# Designing a nanobody against the iron-sulfur cluster assembly protein CyaY

Target, CyaY from Myxococcota: MASAPLDESEFRRLAKAAFERILDAFDAIDVDDADVEYAGDVINIRYRGGARAVVNTQGPARQLWLAGEGRGWHFSYDAVTERWLSDKGTGEEIFATLSRITRDATGKELAFS

Starting nanobody, numbered sequentially along the chain: QVQLQESGGGLVQAGGSLRLSCAASGRTISNYTMGWFRQAPGKEREFVAAIFSIVDFPYDADSVKGRFAISRDNAKNTVYLQMNSLKPEDTAVYYCAASEANGIGIDEDEYDYWGQGTQVTVSS

Modelled complex:
Amino acid sequence: MASAPLDESEFRRLAKAAFERILDAFDAIDVDDADVEYAGDVINIRYRGGARAVVNTQGPARQLWLAGEGRGWHFSYDAVTERWLSDKGTGEEIFATLSRITRDATGKELAFS
Amino acid sequence: QVQLQESGGGLVQAGGSLRLSCAASGRTISNYTMGWFRQAPGKEREFVAAIFSIVDFPYDADSVKGRFAISRDNAKNTVYLQMNSLKPEDTAVYYCAASEANGIGIDEDEYDYWGQGTQVTVSS
């Protein structure tokens, strides 16, 4: 069963918390391995070797979008599991996906708390 | 409204190069996410490359990484797709697309405006 859609203020709160977790995780990564910029609801990541990842909010869809590895993900918040899950039903979750992308690009592990 | 018109398609031998152009009119495209998609016969349209409005660098699908390059000339209101080291599997109709959303869209439903497409055929 689909949950009731998040209202905009609740989405903004949850998205902000997710972004803070992402930024905090990257604080442990050397800037030479991953250079992270945050502005305007966008996290822009430049990995050593030239790989890129970008995370942004999509308010109308109530989603977080991720581009990386030449692919794209749309994550919706699942209130039951309290996780940001891919809308493709793959079981992919935003923090684990970003960790894998970062490990593949740099060999470093992101730790989310 | 934005109108997009592709050009530069054609027949080319494997290993060759082509440069596709996408001329935009109606609105300036400097603040739009601009993308290229392609559709081979019998297949779904797939993402090729984009310049996202919110970042200052191109983003490529893995299948074309290192071979294709998207670029933008704001003075000419035009987007390009430089295609090098072409392979027969690159044969497709190539579409230019634009999105008003401040996003990082790589799915076709995220793009608002589409060109008519230009055929690229790569022979062995």

All structures and binding effects described here are predicted by computation, not measured in a laboratory.

## Round 1

Problem: What does Phe57Tyr, in the nanobody's CDR2, do to the starting design?

Solution: Predicted binding is reduced. The replacement adds a hydroxyl to the ring, but neither version can be placed reliably on the target, so contacts cannot explain the loss. The starting design remains the baseline.

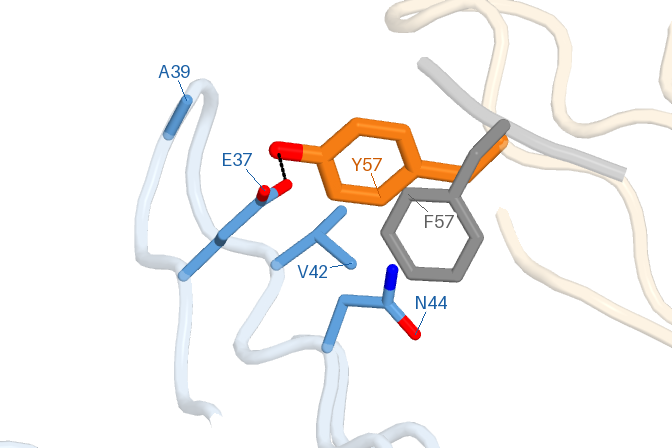
Phe57Tyr near target Glu37, Ala39, Val42 and Asn44, with the old binder laid onto the new pose (old side chain gray, new one orange, target residues blue). These views use one predicted model apiece and draw its polar contacts as dashes; only those that persist from model to model count as bonds in the text.

## Round 2

Problem: What follows from Glu110Asp in CDR3?

Solution: The modelled interface improves, and the nanobody now has a credible pose. Asp110 rests against target Trp65 and hydrogen-bonds to target His74. The charge is the same, so the shorter side chain probably positions the carboxylate better. This design becomes the baseline.

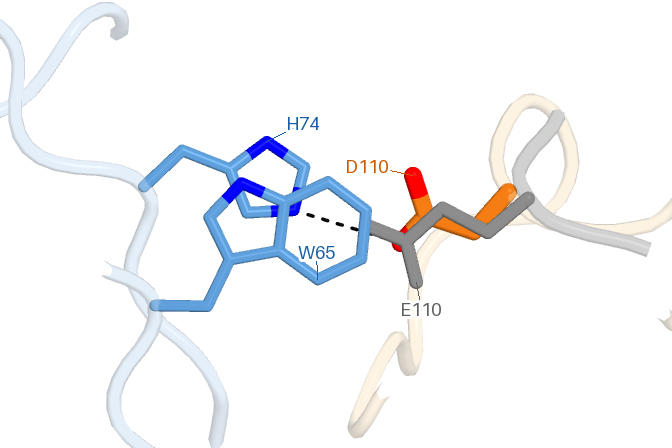
Glu110Asp with target Trp65 and His74.

## Round 3

Problem: How does Asp109Glu, next door in CDR3, fare?

Solution: Predicted binding is essentially unchanged. Neither acid keeps a consistent contact with the target, which may be why the extra length matters little. The baseline keeps Asp109.

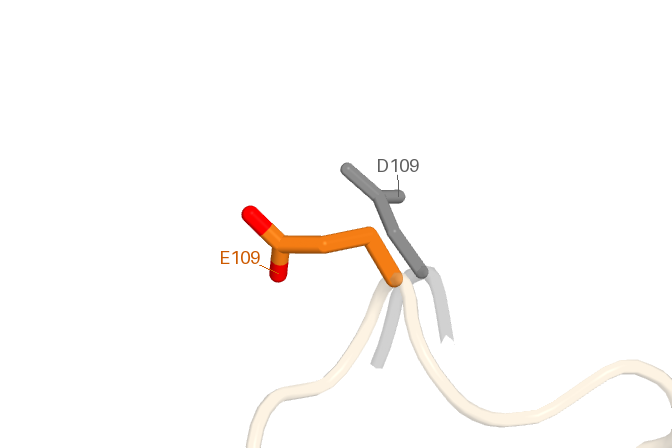
Asp109Glu, with no target residue close enough to be drawn.

## Round 4

Problem: What happens with Gly105Asn in CDR3?

Solution: The modelled interaction gets much weaker. Gly105 only grazes target Trp65, yet with asparagine the pose becomes uncertain. There may be no room for a side chain, or the loop may need a backbone shape that glycine adopts easily. Gly105 stays.

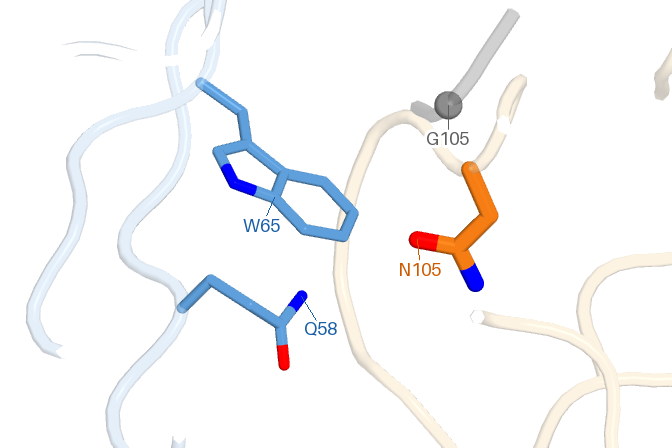
Gly105Asn with target Gln58 and Trp65.

## Round 5

Problem: What is the effect of Tyr59Trp in CDR2?

Solution: The nanobody is less likely to bind, by the model. Tyr59 lies against target Ala67, Gly68 and Gly70 and hydrogen-bonds to the backbone of Gly68, Gly70 and Arg71. Tryptophan yields no dependable pose, plausibly because it is bulkier and lacks the hydroxyl. Tyr59 is retained.

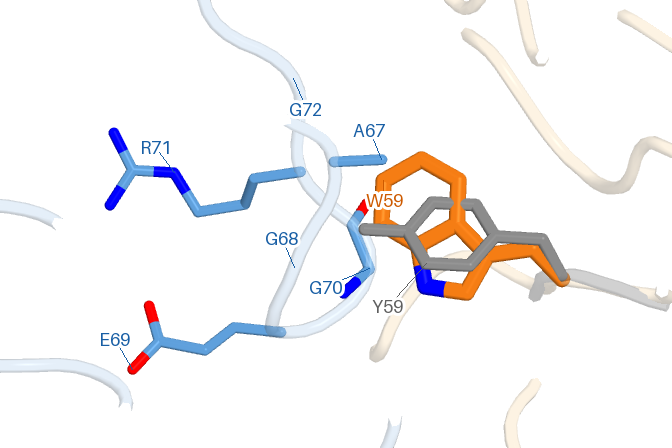
Tyr59Trp laid onto the earlier design's pose, with target Ala67, Gly68, Glu69, Gly70, Arg71 and Gly72.

## Round 6

Problem: How does the model respond to Asp110Tyr in CDR3?

Solution: The modelled interface deteriorates sharply. Asp110 meets target Trp65 and His74, whereas the tyrosine variant has no reliable placement. Tyrosine can also form hydrogen bonds, but like the original glutamate it probably reaches too far for this spot. Asp110 stays.

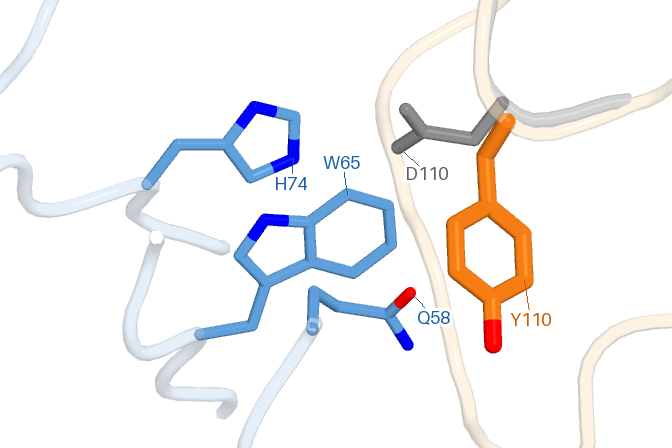
Asp110Tyr laid onto the earlier design's pose, with target Gln58, Trp65 and His74.

## Round 7

Problem: What does Phe57Lys in CDR2 do?

Solution: Predicted binding is greatly reduced. In the baseline, Phe57 sits against target Arg52 and Val54; with lysine, the model no longer settles on a pose. A flat ring suits both arginine and valine, while lysine gives up that surface and may repel Arg52. Phe57 is kept.

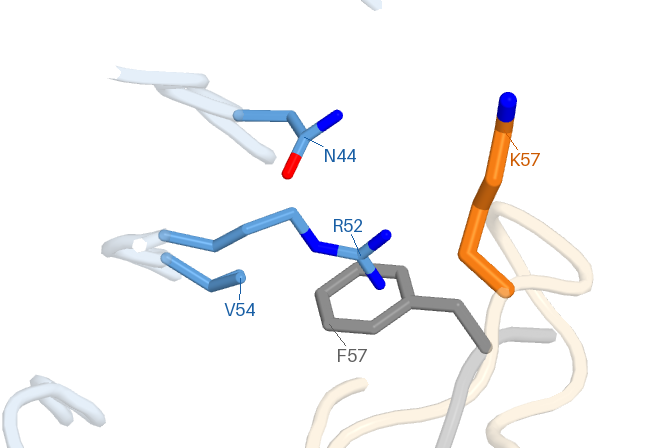
Phe57Lys with target Asn44, Arg52 and Val54.

## Round 8

Problem: What comes of Asp107Phe in CDR3?

Solution: The modelled interaction gets much stronger. Asp107 forms a salt bridge with target Lys88, while Phe107 lies against Gly72, His74 and Lys88. Exposed salt bridges often contribute little because water competes for both charges, and covering this patch with a ring appears to be worth more. The baseline is now Glu110Asp+Asp107Phe.

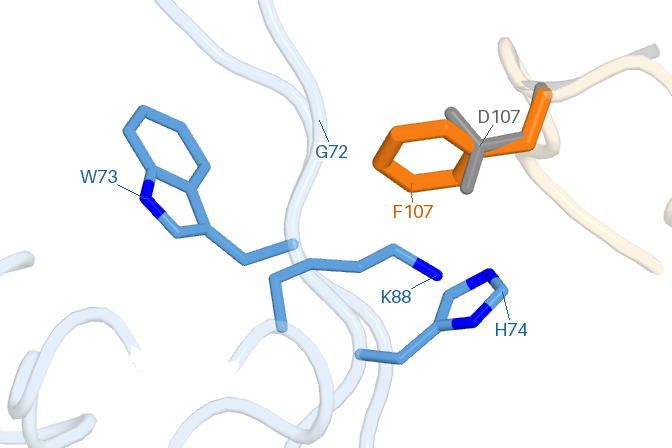
Asp107Phe with target Gly72, Trp73, His74 and Lys88.

## Round 9

Problem: How does Phe57Glu in CDR2 compare with the baseline?

Solution: Predicted binding is reduced. Glu57 still touches target Arg52 and forms salt bridges with Arg46 and Arg52, but both it and binder Val55 lose contact with target Val54. The charge pairing apparently fails to repay the lost nonpolar contact. Phe57 remains.

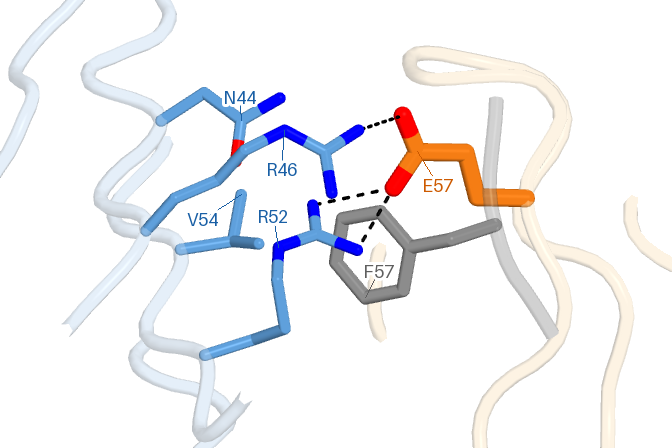
Phe57Glu with target Asn44, Arg46, Arg52 and Val54.

## Round 10

Problem: What about Phe57Ile at the same CDR2 position?

Solution: The nanobody is far less likely to bind, by the model, and its pose becomes uncertain. Isoleucine is nonpolar, but its short, branched shape probably cannot span target Arg52 and Val54 as the ring does. Hydrophobicity alone seems insufficient, and Phe57 stays.

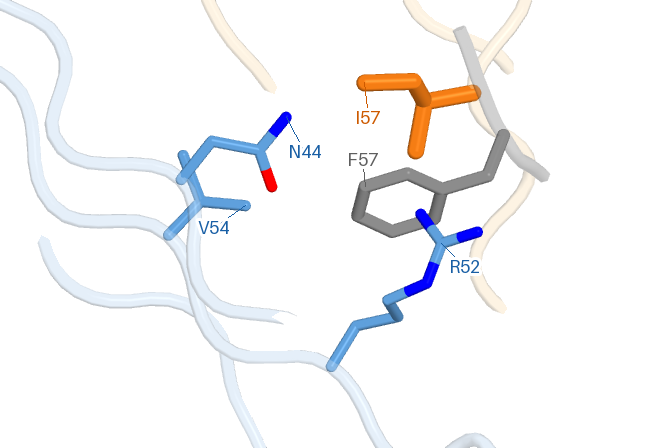
Phe57Ile laid onto the earlier design's pose, with target Asn44, Arg52 and Val54.

## Round 11

Problem: What results from Phe52Tyr in CDR2?

Solution: The modelled interface deteriorates markedly. Phe52 touches target Ala67, whereas Tyr52 touches Val42, and its neighbours rearrange. Binder Ile54 loses target Val42 and Asn56, and binder Val55 loses Val54. New contacts do not compensate: binder Phe57 meets target Asn44, Tyr59 meets Arg52, and the Pro58 backbone hydrogen-bonds to Arg52. The hydroxyl may fit poorly beside Ala67 and displace the loop. The baseline keeps Phe52.

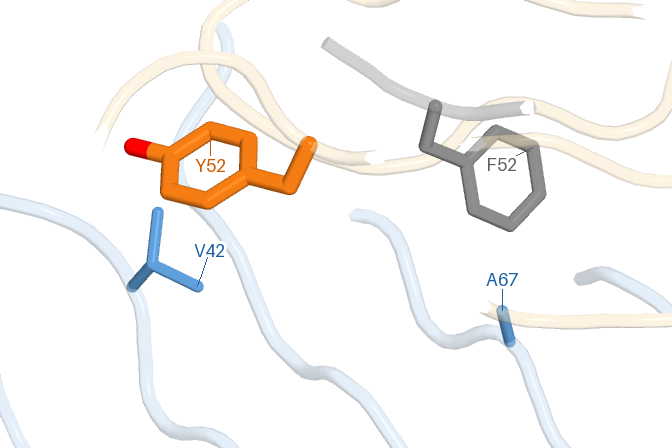
Phe52Tyr with target Val42 and Ala67.

## Round 12

Problem: How does Tyr59Ser in CDR2 fare?

Solution: Predicted binding is strongly reduced, and no dependable pose remains. Tyr59 covers target Ala67, Gly68, Gly70 and Arg71 while hydrogen-bonding to the backbone there. Serine keeps a hydroxyl but presumably has neither the reach nor the surface to do the same. Tyr59 stays.

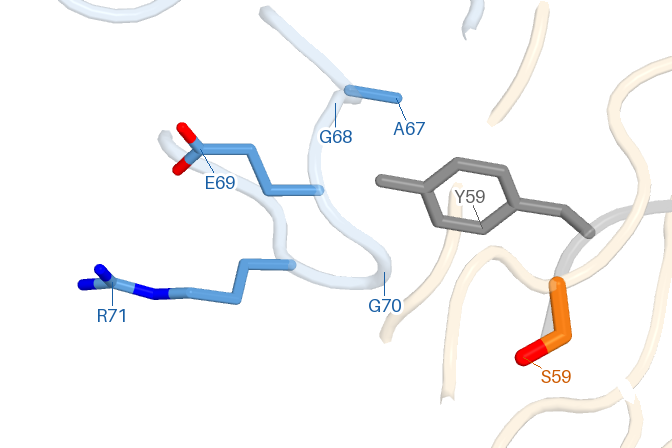
Tyr59Ser with target Ala67, Gly68, Glu69, Gly70 and Arg71.

## Round 13

Problem: What is the effect of Phe107Tyr in CDR3?

Solution: The modelled interaction gets much weaker. Tyr107 still touches target His74 and gains a hydrogen bond to the Gly72 backbone, but loses the ring's snug contact with Gly72 and Lys88. Satisfying the hydroxyl may pull the ring out of place. Phe107 is retained.

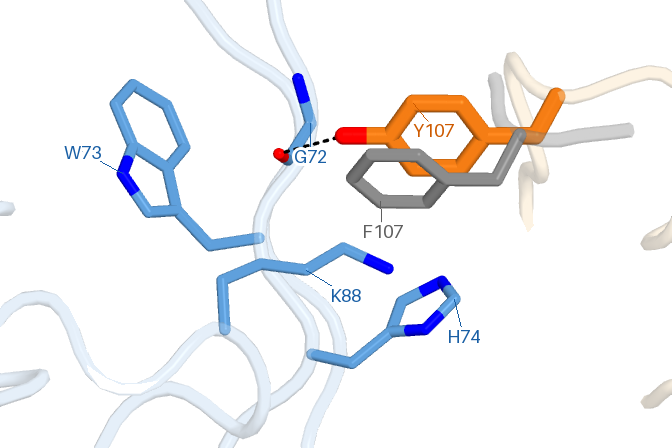
Phe107Tyr with target Gly72, Trp73, His74 and Lys88.

## Round 14

Problem: What happens with Val55Ala in CDR2?

Solution: Predicted binding is greatly reduced. Binder Val55 rests on target Val54, while alanine only brushes Asn44. In CDR3, Asn102 loses its backbone hydrogen bonds to target Asn56 and Gln58, and Ile104 loses target Ala67. Binder Tyr59 gains a hydrogen bond to the target's Glu69 backbone and Asn102 meets Trp65, without making up the difference. The valine seems to help seat both loops, and it stays.

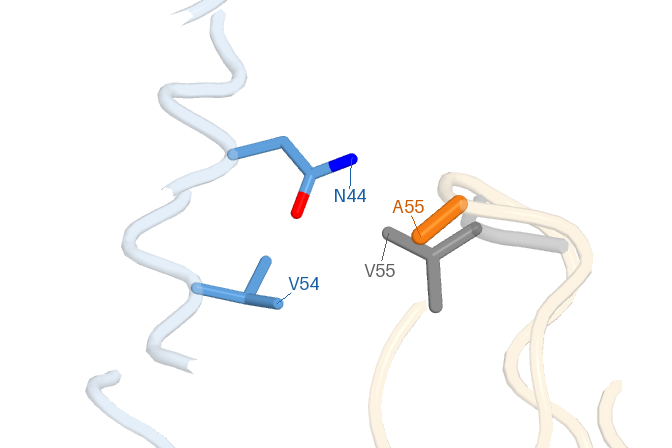
Val55Ala with target Asn44 and Val54.

## Round 15

Problem: What does Ile104Leu in CDR3 do?

Solution: Predicted binding is about the same. Both side chains touch target Val54, Asn56, Trp65, Leu66 and Ala67, suggesting that this site accepts either branching pattern at this size. The backbone hydrogen bond from binder Asn102 to target Asn56 disappears at no evident net cost. The baseline keeps Ile104.

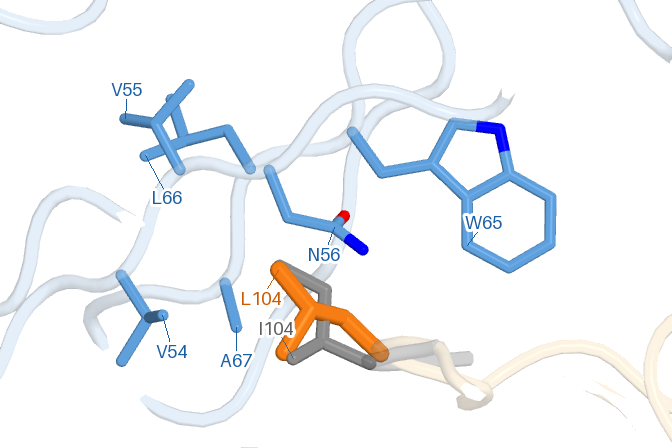
Ile104Leu with target Val54, Val55, Asn56, Trp65, Leu66 and Ala67.

## Round 16

Problem: What follows from Tyr59Arg in CDR2?

Solution: The nanobody is much less likely to bind, by the model, and cannot be placed reliably. Arginine can donate hydrogen bonds, but it is flexible and brings positive charge near target Arg71. Together with tryptophan and serine, it suggests that this stretch of target backbone needs tyrosine's particular pairing of ring and hydroxyl. Tyr59 remains.

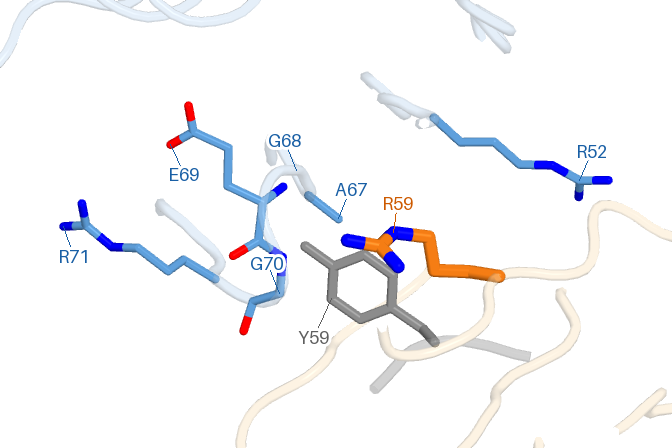
Tyr59Arg with target Arg52, Ala67, Gly68, Glu69, Gly70 and Arg71.

## Round 17

Problem: How does Asp110Glu, which restores the starting residue in CDR3, fare?

Solution: The modelled interface deteriorates severely, and the pose is uncertain even with Phe107 present. This supports the inference that the fit against target Trp65 and His74 depends on aspartate's short reach. Asp110 is kept.

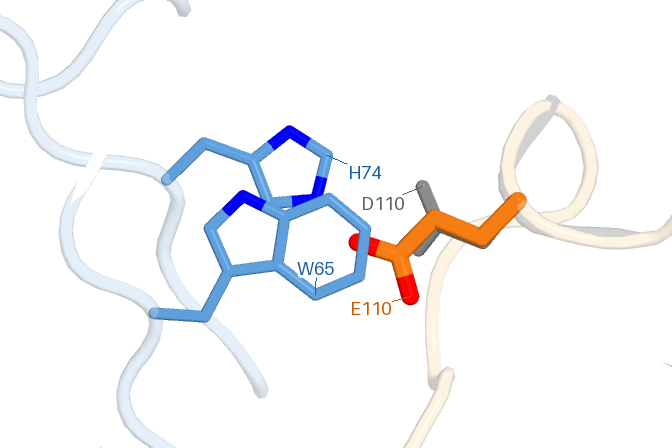
Asp110Glu laid onto the earlier design's pose, with target Trp65 and His74.

## Round 18

Problem: What comes of Gly105Ile in CDR3?

Solution: The modelled interaction gets far weaker, leaving no trustworthy pose. Polar asparagine and nonpolar isoleucine both fare badly beside target Trp65, which points to space or backbone shape rather than polarity. Gly105 stays.

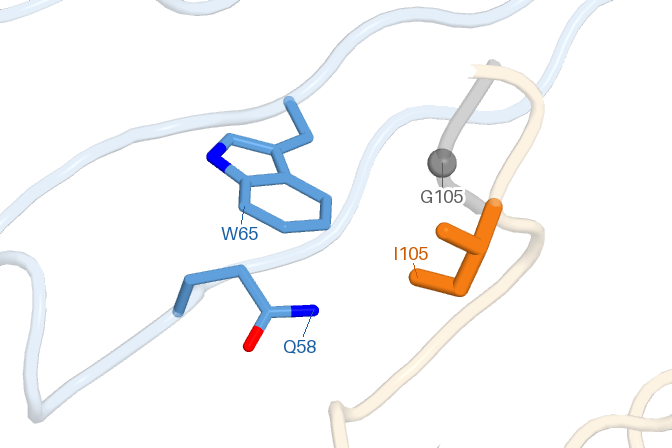
Gly105Ile with target Gln58 and Trp65.

## The best design

The best design is Glu110Asp+Asp107Phe. Its predicted binding is greatly improved over the start, although the modelled interface is only moderately confident.

Final sequence: QVQLQESGGGLVQAGGSLRLSCAASGRTISNYTMGWFRQAPGKEREFVAAIFSIVDFPYDADSVKGRFAISRDNAKNTVYLQMNSLKPEDTAVYYCAASEANGIGIFEDDYDYWGQGTQVTVSS

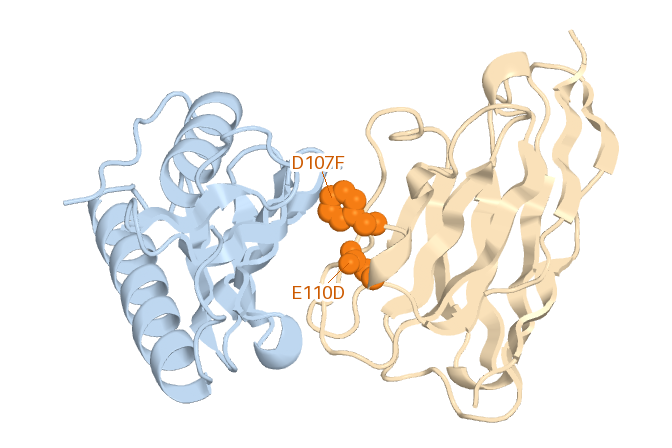
The whole final complex, with the target pale blue, the binder pale orange and the side chains of Asp107Phe and Glu110Asp as orange spheres.

## What this target wants from a binder

The predictions favor covering CyaY's strands with closely fitted nonpolar side chains and a few well-placed hydrogen bonds.

In CDR2, they favor phenylalanine at 52 against target Ala67, valine at 55 against target Val54, and phenylalanine at 57 across target Arg52 and Val54. Position 59 calls for tyrosine, which hydrogen-bonds to the target backbone at Gly68, Gly70 and Arg71.

In CDR3, they favor isoleucine or leucine at 104 among target Val54, Trp65 and Ala67, and glycine at 105. Position 107 prefers phenylalanine over target Gly72, His74 and Lys88, and 110 prefers a short acid, aspartate, beside target Trp65 and His74. Position 109 accepts either acid.

Binder Ile54 (on target Val42 and Asn56), Ile106 (on Arg71 and Gly72) and the Asn102 backbone (bonded to Asn56 and Gln58) also form part of the interface, but these positions are not varied, so their preferences are unknown.

The predictions argue against adding a hydroxyl to the rings at 52, 57 or 107, shrinking 55, giving 105 a bulky side chain, or lengthening 110. They also disfavor trading a well-seated ring for a salt bridge: at both 57 and 107, phenylalanine outperforms an acid paired with the target's positive charges.